A binder for this site on the phosphocarrier protein of an unclassified Halanaerobium faces mixed chemistry. Nonpolar side chains lie on helices beside a histidine, a glutamate and an asparagine. Covering the nonpolar surface is favorable, but polar groups stripped of water need new partners. All structures and binding effects here are computed, not measured, and may be mistaken.

Target: MIEKKIKIKNNNFLRAHYVAEFVNKSISYKSNITIAFDKKEVNAKNIIEVMNLRLDIDNKIEIKASGEDEKTAVIELKAFVNDETKTTNN

Starting antibody Fv: VH: EVKLLESGPGLVQPSQTLSLTCTVSGFSLTSYGVSWVRQPPGKGLEWIAAILQGGNIRYNSALKSRLSINRDTSKSQVFLKMNSLQTEDTAIYFCTRSRQFGGPDYWGPGTMVTVSS VL: DIQMTQSPPSLSASLGDKVTITCQASQDIIFLVAWYQQKPGKAPRQLIRYADELELGTPSRFSGSGSGRDFSFSISNVASEDIASYYCLQNFIGSTFGAGTKLEIK

Predicted structure:
């Protein structure tokens, strides 16, 4: 199991289509992936659970991955979260 | 360049099993899933099945008992089987690139499958 | 499976009209709907995803809206190249197409 603390540096998670793309990215990994925030721990592959976190700028989260591709999953999801160029459909 | 190409038998008899192959290029099957969509002549689109980027499988519930989908990620191929064919299964079968929440964004040209004695 | 009730089944419009197509889901699907255009003899083309997000290359006269269970798709200033069948697709649990809407120019 690999875990990483991340500070949200943008407001992209307020946009519903961005949440959908984050969840799609999470689904691409074989590992079990959870997000911890504000005393909640949710399945990063469940769009309703992730939406209900209401993540915003300066929120501090922890991404945990456990499985065959856990290192890749955490590295690429951390990059996704704070990629300033991802303000569009892709 | 993203491409998808269907291949299959063209003509099959009732009660036989349909086997379709989708060969893809320009993307990895671990990054994007593939969905199958069919269209009977003169009728609408019917989503059939998907194997998603994470390997999860979804079936149209009305067809589920007759369907099997799998993939070979190293060969960039997705396979669809449909058992117990009937004349109502006559359609153009498309394979499509999909992610779970976005739906098909690239489509193959489709392959016609005719179920007839 | 989630049902998508699309209406109307056909439309006849004059050039320059605005037309609207609706889809209703049998349950809450948030915003997870896409809209497709299919010209005769061709594979469908995705125009809109996530209810209101235009795909690259989709003309701005196309639009989508809605959330929950009720979704709309509109074409402003209908042109002759818009003659096609249009489909909604839910992508929340599996996928389900609406029955389609055939657009003709009178």
């Amino acid at each position: 199991m690999i875990e990483k603390k991340i500070k949200i540096k943008n407001n992209n998670f307020l946009r519903a289509h961005y949440v959908a793309e984050f969840v799609n990215k999470s689904i691409s990994y074989k590992s079990n992936i959870t997000i911890a925030f504000d005393k909640k721990e949710v399945n990063a592959k469940n769009i309703i659970e992730v939406m209900n976190l209401r993540l915003d700028i300066d929120n501090k989260i922890e991404i945990k991955a456990s499985g065959e591709d856990e290192k890749t999953a955490v590295i690429e999801l951390k990059a996704f979260v704070n990629d300033e160029t991802k303000t569009t459909n892709n | 360049e993203v491409k998808l190409l269907e291949s299959g038998p063209g003509l099959v008899q009732p009660s036989q099993t349909l086997s379709l192959t989708c060969t893809v290029s320009g993307f990895s099957l671990t990054s994007y899933g593939v969905s199958w969509v069919r269209q009977p002549p003169g009728k609408g689109l019917e989503w059939i099945a998907a194997i998603l980027q994470g390997g999860n499988i979804r079936y149209n519930s009305a067809l589920k008992s007759r369907l099997s989908i799998n993939r070979d990620t190293s060969k960039s191929q997705v396979f669809l089987k449909m058992n117990s064919l009937q004349t109502e299964d006559t359609a153009i079968y498309f394979c499509t690139r999909s992610r779970q929440f976005g739906g098909p964004d690239y489509w193959g040209p489709g392959t016609m499958v005719t179920v007839s004695s | 499976d989630i049902q998508m009730t699309q209406s109307p089944p056909s439309l006849s419009a004059s050039l320059g009209d605005k037309v609207t197509i609706t889809c209703q889901a049998s349950q809450d699907i948030i915003f997870l709907v896409a809209w497709y255009q299919q010209k005769p003899g061709k594979a469908p083309r995705q125009l809109i995803r996530y209810a209101d997000e235009l795909e690259l290359g989709t003309p701005s006269r196309f639009s989508g809206s809605g959330s929950g269970r009720d979704f709309s798709f509109s074409i402003s200033n209908v042109a002759s190249e818009d003659i096609a069948s249009y489909y909604c697709l839910q992508n929340f649990i599996g996928s389900t197409f609406g029955a389609g809407t055939k657009l003709e120019i009178k």

Numbering runs sequentially along each chain, and antibody residues are marked heavy or light. At the start, heavy Phe101 lies against target Val23, Ile27 and Ile47, while heavy Arg99 and light Tyr50 both engage target Glu21. Each mutant is compared with its parent, the best design so far.

Carrying light Glu53 to Ala, the antibody is predicted to attach less firmly. The glutamate, in CDR-L2, rests against target His17, and alanine may be too short to do so. The mutant cannot be placed reliably on the target, and the parent stays.

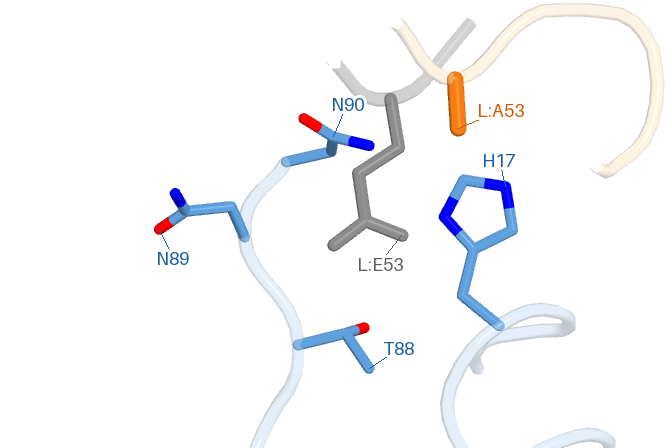
Light Glu53 to Ala, with the old side chain gray, the new one orange, and target His17, Thr88, Asn89 and Asn90 blue. Here and below, any dashes link polar atoms that lie close in one sampled model; only those that persist from model to model count as bonds in the text.

With heavy Gly54 to Ser, light Glu53 to Gly and light Leu54 to Ile, predicted engagement wanes sharply. In the parent, heavy Gly54 grazes target Ile27 and Ser28, and light Leu54 makes no lasting contact. Glycine at light 53 leaves no side chain for target His17, but with three mutations and no dependable structure, the cause is uncertain. None is kept.

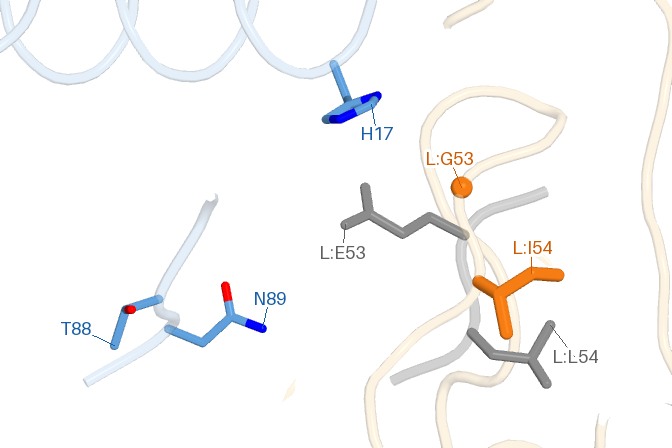
Light Glu53 to Gly and Leu54 to Ile, with target His17, Thr88 and Asn89.

The light Glu53 to Ile mutant is expected to bind better, and becomes the parent. Isoleucine keeps the contact with target His17. Target Asn24 gains hydrogen bonds with light Tyr50 and the heavy Phe101 backbone, while losing one with the heavy Gln100 backbone. Taken with alanine, this suggests that light 53 needs bulk rather than negative charge.

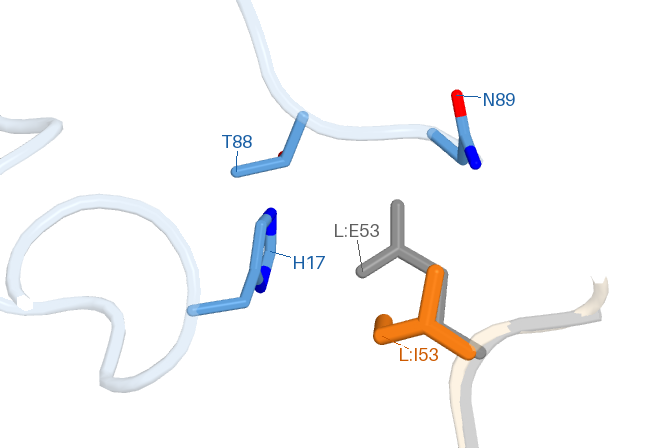
Light Glu53 to Ile, with target His17, Thr88 and Asn89.

Modeled together, heavy Arg99 to Val and light Ile29 to Val appear to impair binding greatly, and the pair is dropped. In CDR-H3, valine still touches target Asn24 but cannot replace arginine's salt bridge to target Glu21. Heavy Gln53 and Phe101 also lose hydrogen bonds to that asparagine. Light 29 has no stable contact either way, making the lost charge the likelier cause.

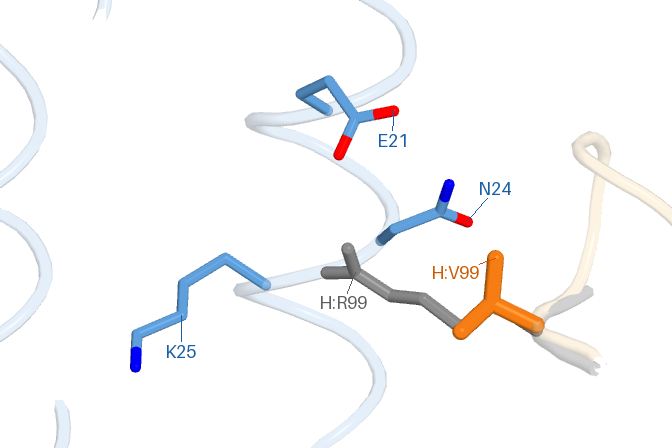
Heavy Arg99 to Val, with target Glu21, Asn24 and Lys25.

For heavy Phe101 to Tyr, light Phe31 to Asp and light Tyr50 to Met, the computed interface is far worse, so the parent stands. Tyrosine adds a hydroxyl to a ring beside target Val23 and Ile47. Aspartate puts charge where a ring covered target Ala16, Ala20 and Met51. Methionine lacks the hydroxyl for hydrogen bonding to target Glu21 and Asn24. Any of these could hurt, and no trustworthy structure separates them.

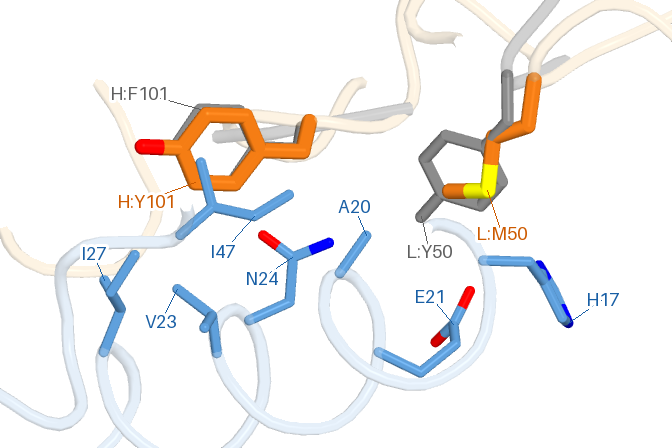
Heavy Phe101 to Tyr and light Tyr50 to Met, with target residues including Glu21, Val23, Asn24 and Ile47.

Next to the parent, the mutant with heavy Gln53 to Asn, heavy Asp105 to Gly and light Phe31 to Ile is predicted to bind better, and all three carry forward. The shorter heavy Asn53 gives up hydrogen bonds to target Asn24, and light Ile31 keeps only target Ala16 of the ring's partners. However, heavy Gly105 now brushes Asn90 at the target's C-terminus, which gains hydrogen bonds with heavy Arg97 and the heavy Gly102 backbone. Removing the aspartate may let this tail approach, though no mutation can be credited alone.

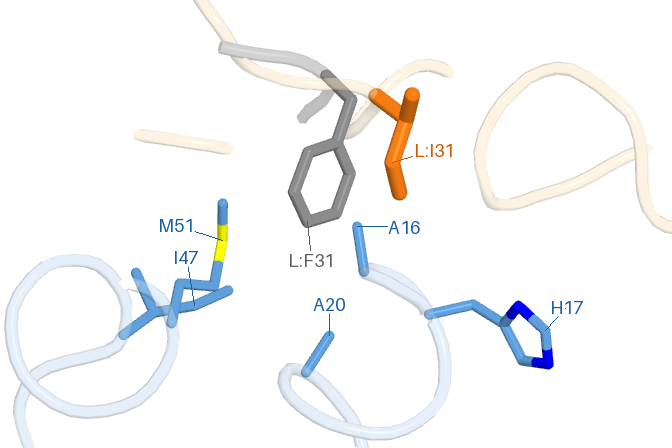
Light Phe31 to Ile, with target Ala16, His17, Ala20, Ile47 and Met51.

Carrying heavy Gln100 to Leu, the antibody is expected to attach about as firmly, and the parent is retained. Here both residues lean on target Ile27 and hydrogen bond to target Asn24 through their backbone, so the side-chain amide seems dispensable.

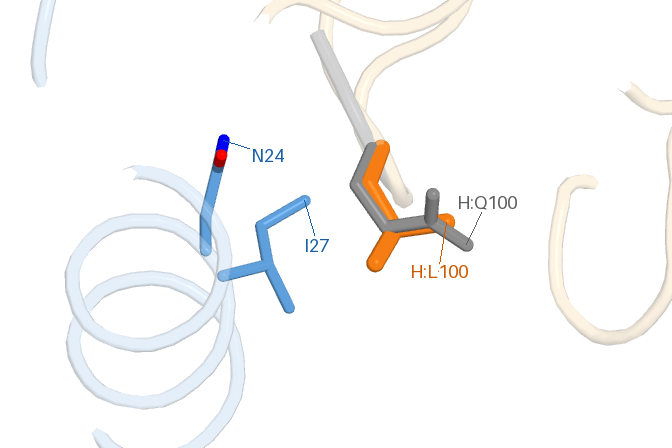
Heavy Gln100 to Leu, with target Asn24 and Ile27.

With heavy Ser31 to Lys and light Ile29 to Val, predicted engagement intensifies, giving a new parent. These positions, in CDR-H1 and CDR-L1, make no consistent contact before or after. Heavy Arg97 loses its hydrogen bond to target Asn90, and light Ile30 leaves target Ile47 and Ile48. The contacts do not explain the gain.

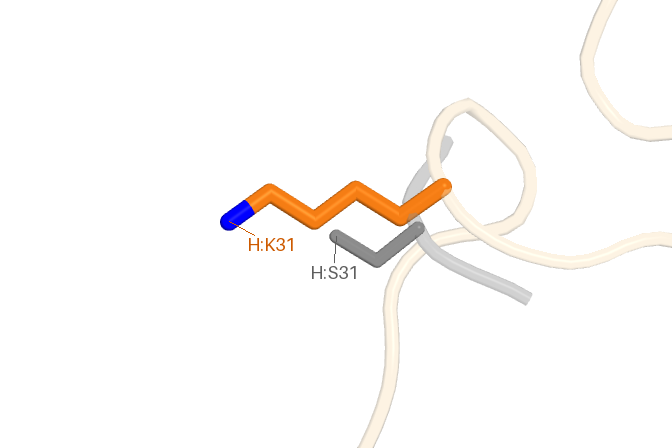
Heavy Ser31 to Lys, with no target residue near enough to draw.

The heavy Arg99 to Val mutant is predicted to bind worse and is set aside. Valine preserves contact with target Asn24 but loses the salt bridge to Glu21 and a hydrogen bond to Asn90. A new salt bridge between heavy Lys31 and target Glu76 apparently fails to compensate. Made alone, this mutation supports a need for arginine's reach and charge.

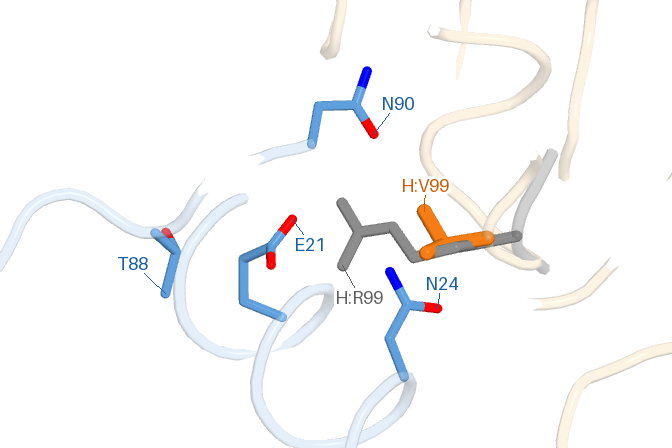
Heavy Arg99 to Val, with target Glu21, Asn24, Thr88 and Asn90.

When heavy Gly102 to Ile and light Ile30 to Leu are modeled, they appear to impair binding, and neither is kept. Light Leu30 trades target Met51 for Ile47 and Ile48. Heavy Ile102 touches target Asn90 without glycine's backbone hydrogen bond, and heavy Arg99 also loses its bond there, although heavy Arg97 regains one. A branched side chain may disturb the loop's fit around the tail.

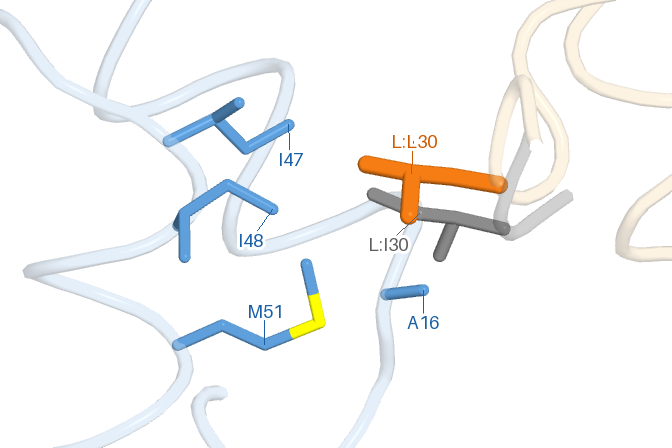
Light Ile30 to Leu, with target Ala16, Ile47, Ile48 and Met51.

For light Glu55 to Asn, the computed interface is about equal to that of the parent, which stays. A glancing CDR-L2 contact with target Asn90 disappears, as does a salt bridge between light Arg49 and target Glu21. That bridge may be expendable while heavy Arg99 pairs with the same glutamate.

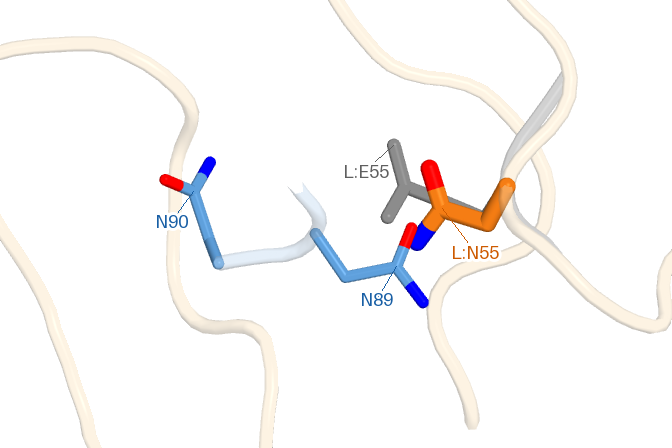
Light Glu55 to Asn, with target Asn89 and Asn90.

Next to the parent, the mutant with heavy Tyr32 to Asp, heavy Gly102 to Asn and heavy Gly105 to Asp is expected to bind worse, and is discarded. All three positions lose touch with the target's tail, and heavy Arg99 loses target Glu21, Asn24 and Asn90. Added negative charge or the loss of flexible glycines could be rearranging CDR-H3.

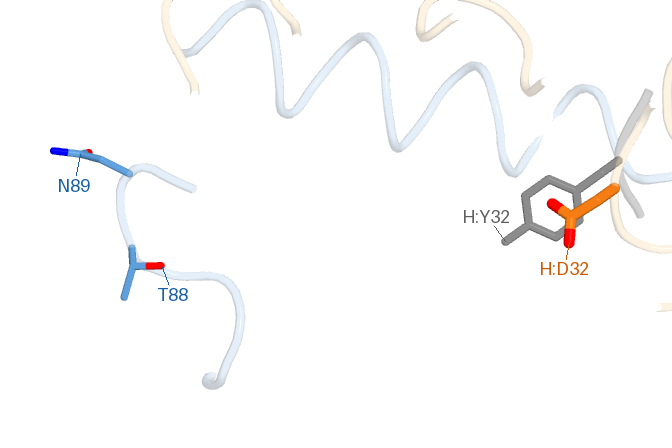
Heavy Tyr32 to Asp, with target Thr88 and Asn89.

Carrying heavy Arg99 to Val and heavy Gln100 to Leu, the antibody is predicted to attach far less firmly, so the parent remains. Leucine still meets target Ile27, but target Glu21 loses its salt bridges to both heavy Arg99 and light Arg49, and hydrogen bonds to target Asn90 break. A mutation that is neutral in one setting may become costly once its neighbor changes.

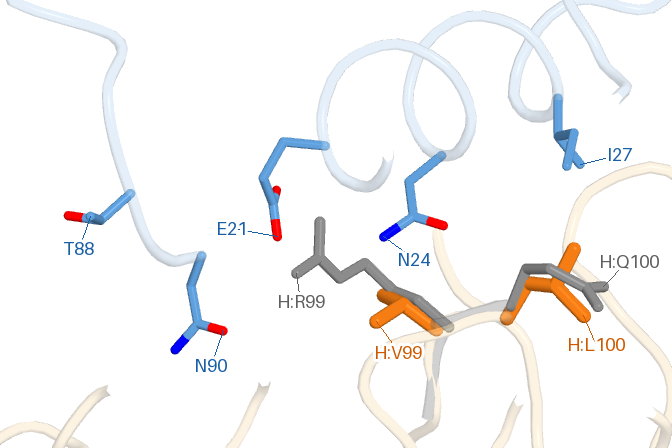
Heavy Arg99 to Val and Gln100 to Leu, with target Glu21, Asn24, Ile27, Thr88 and Asn90.

With heavy Arg97 to Ser, heavy Arg99 to Ser and light Arg49 to Ser, predicted engagement falls steeply, and the mutations are dropped. Between them, the arginines hold target Glu21, Asn90 and the backbone of Thr88 and Asn89. The serines keep none of these contacts, presumably because they are short and uncharged, and the antibody shifts on the target.

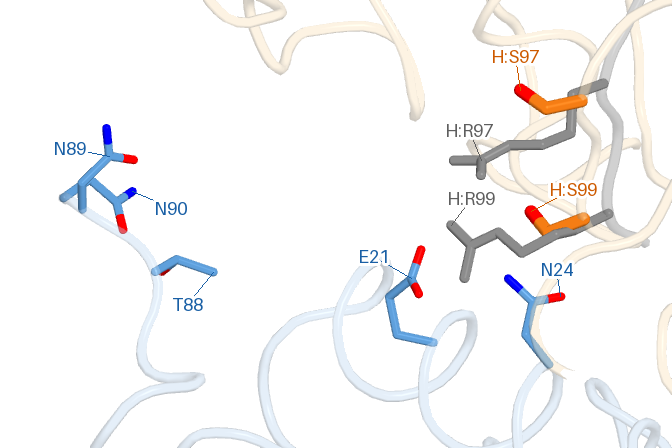
Heavy Arg97 to Ser and Arg99 to Ser, with target Glu21, Asn24, Thr88, Asn89 and Asn90.

The light Arg49 to Tyr mutant is expected to bind far worse and is not adopted. This framework arginine pairs with target Glu21, hydrogen bonds to the Thr88 backbone and lies against Asn90. No reliable structure emerges for tyrosine. Since losing the salt bridge is tolerated in the light Glu55 to Asn mutant, lost tail contacts or a poorly fitting ring may matter more.

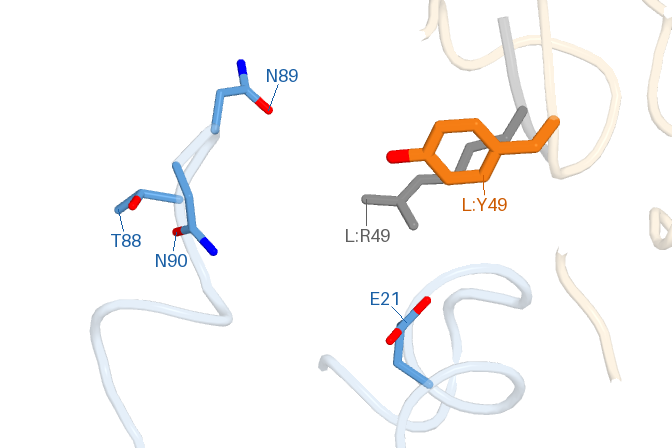
Light Arg49 to Tyr, with target Glu21, Thr88, Asn89 and Asn90.

The best design combines heavy Ser31 to Lys, Gln53 to Asn and Asp105 to Gly with light Ile29 to Val, Phe31 to Ile and Glu53 to Ile. Its interface is confidently modeled, and it is predicted to bind far better than the starting antibody.

Final sequence: VH: EVKLLESGPGLVQPSQTLSLTCTVSGFSLTKYGVSWVRQPPGKGLEWIAAILNGGNIRYNSALKSRLSINRDTSKSQVFLKMNSLQTEDTAIYFCTRSRQFGGPGYWGPGTMVTVSS VL: DIQMTQSPPSLSASLGDKVTITCQASQDVIILVAWYQQKPGKAPRQLIRYADILELGTPSRFSGSGSGRDFSFSISNVASEDIASYYCLQNFIGSTFGAGTKLEIK

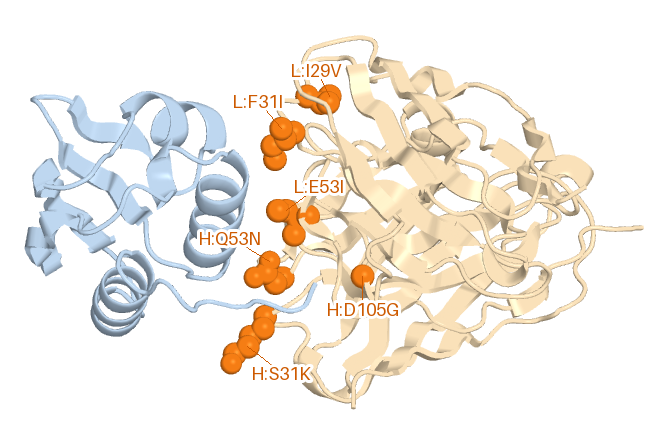
The final complex, with the target pale blue, the antibody pale orange and the side chains that differ from the start as orange spheres.

The predictions favor arginines at heavy 99 and light 49, linking target Glu21 to the target's tail. That tail is also held by heavy Arg97 and the backbones of heavy Gly102 and Gly103. Along the target's helices, the favored design keeps a nonpolar ring at heavy 101, a hydrogen-bonding tyrosine at light 50 and hydrophobic side chains at light 30, 31 and 92, with isoleucine preferred at light 53. The clearest things to avoid are shrinking light 53 and losing either linking arginine. Combined mutations also caution, less firmly, against bulk at heavy 102 and aspartate at light 31, heavy 32 or heavy 105.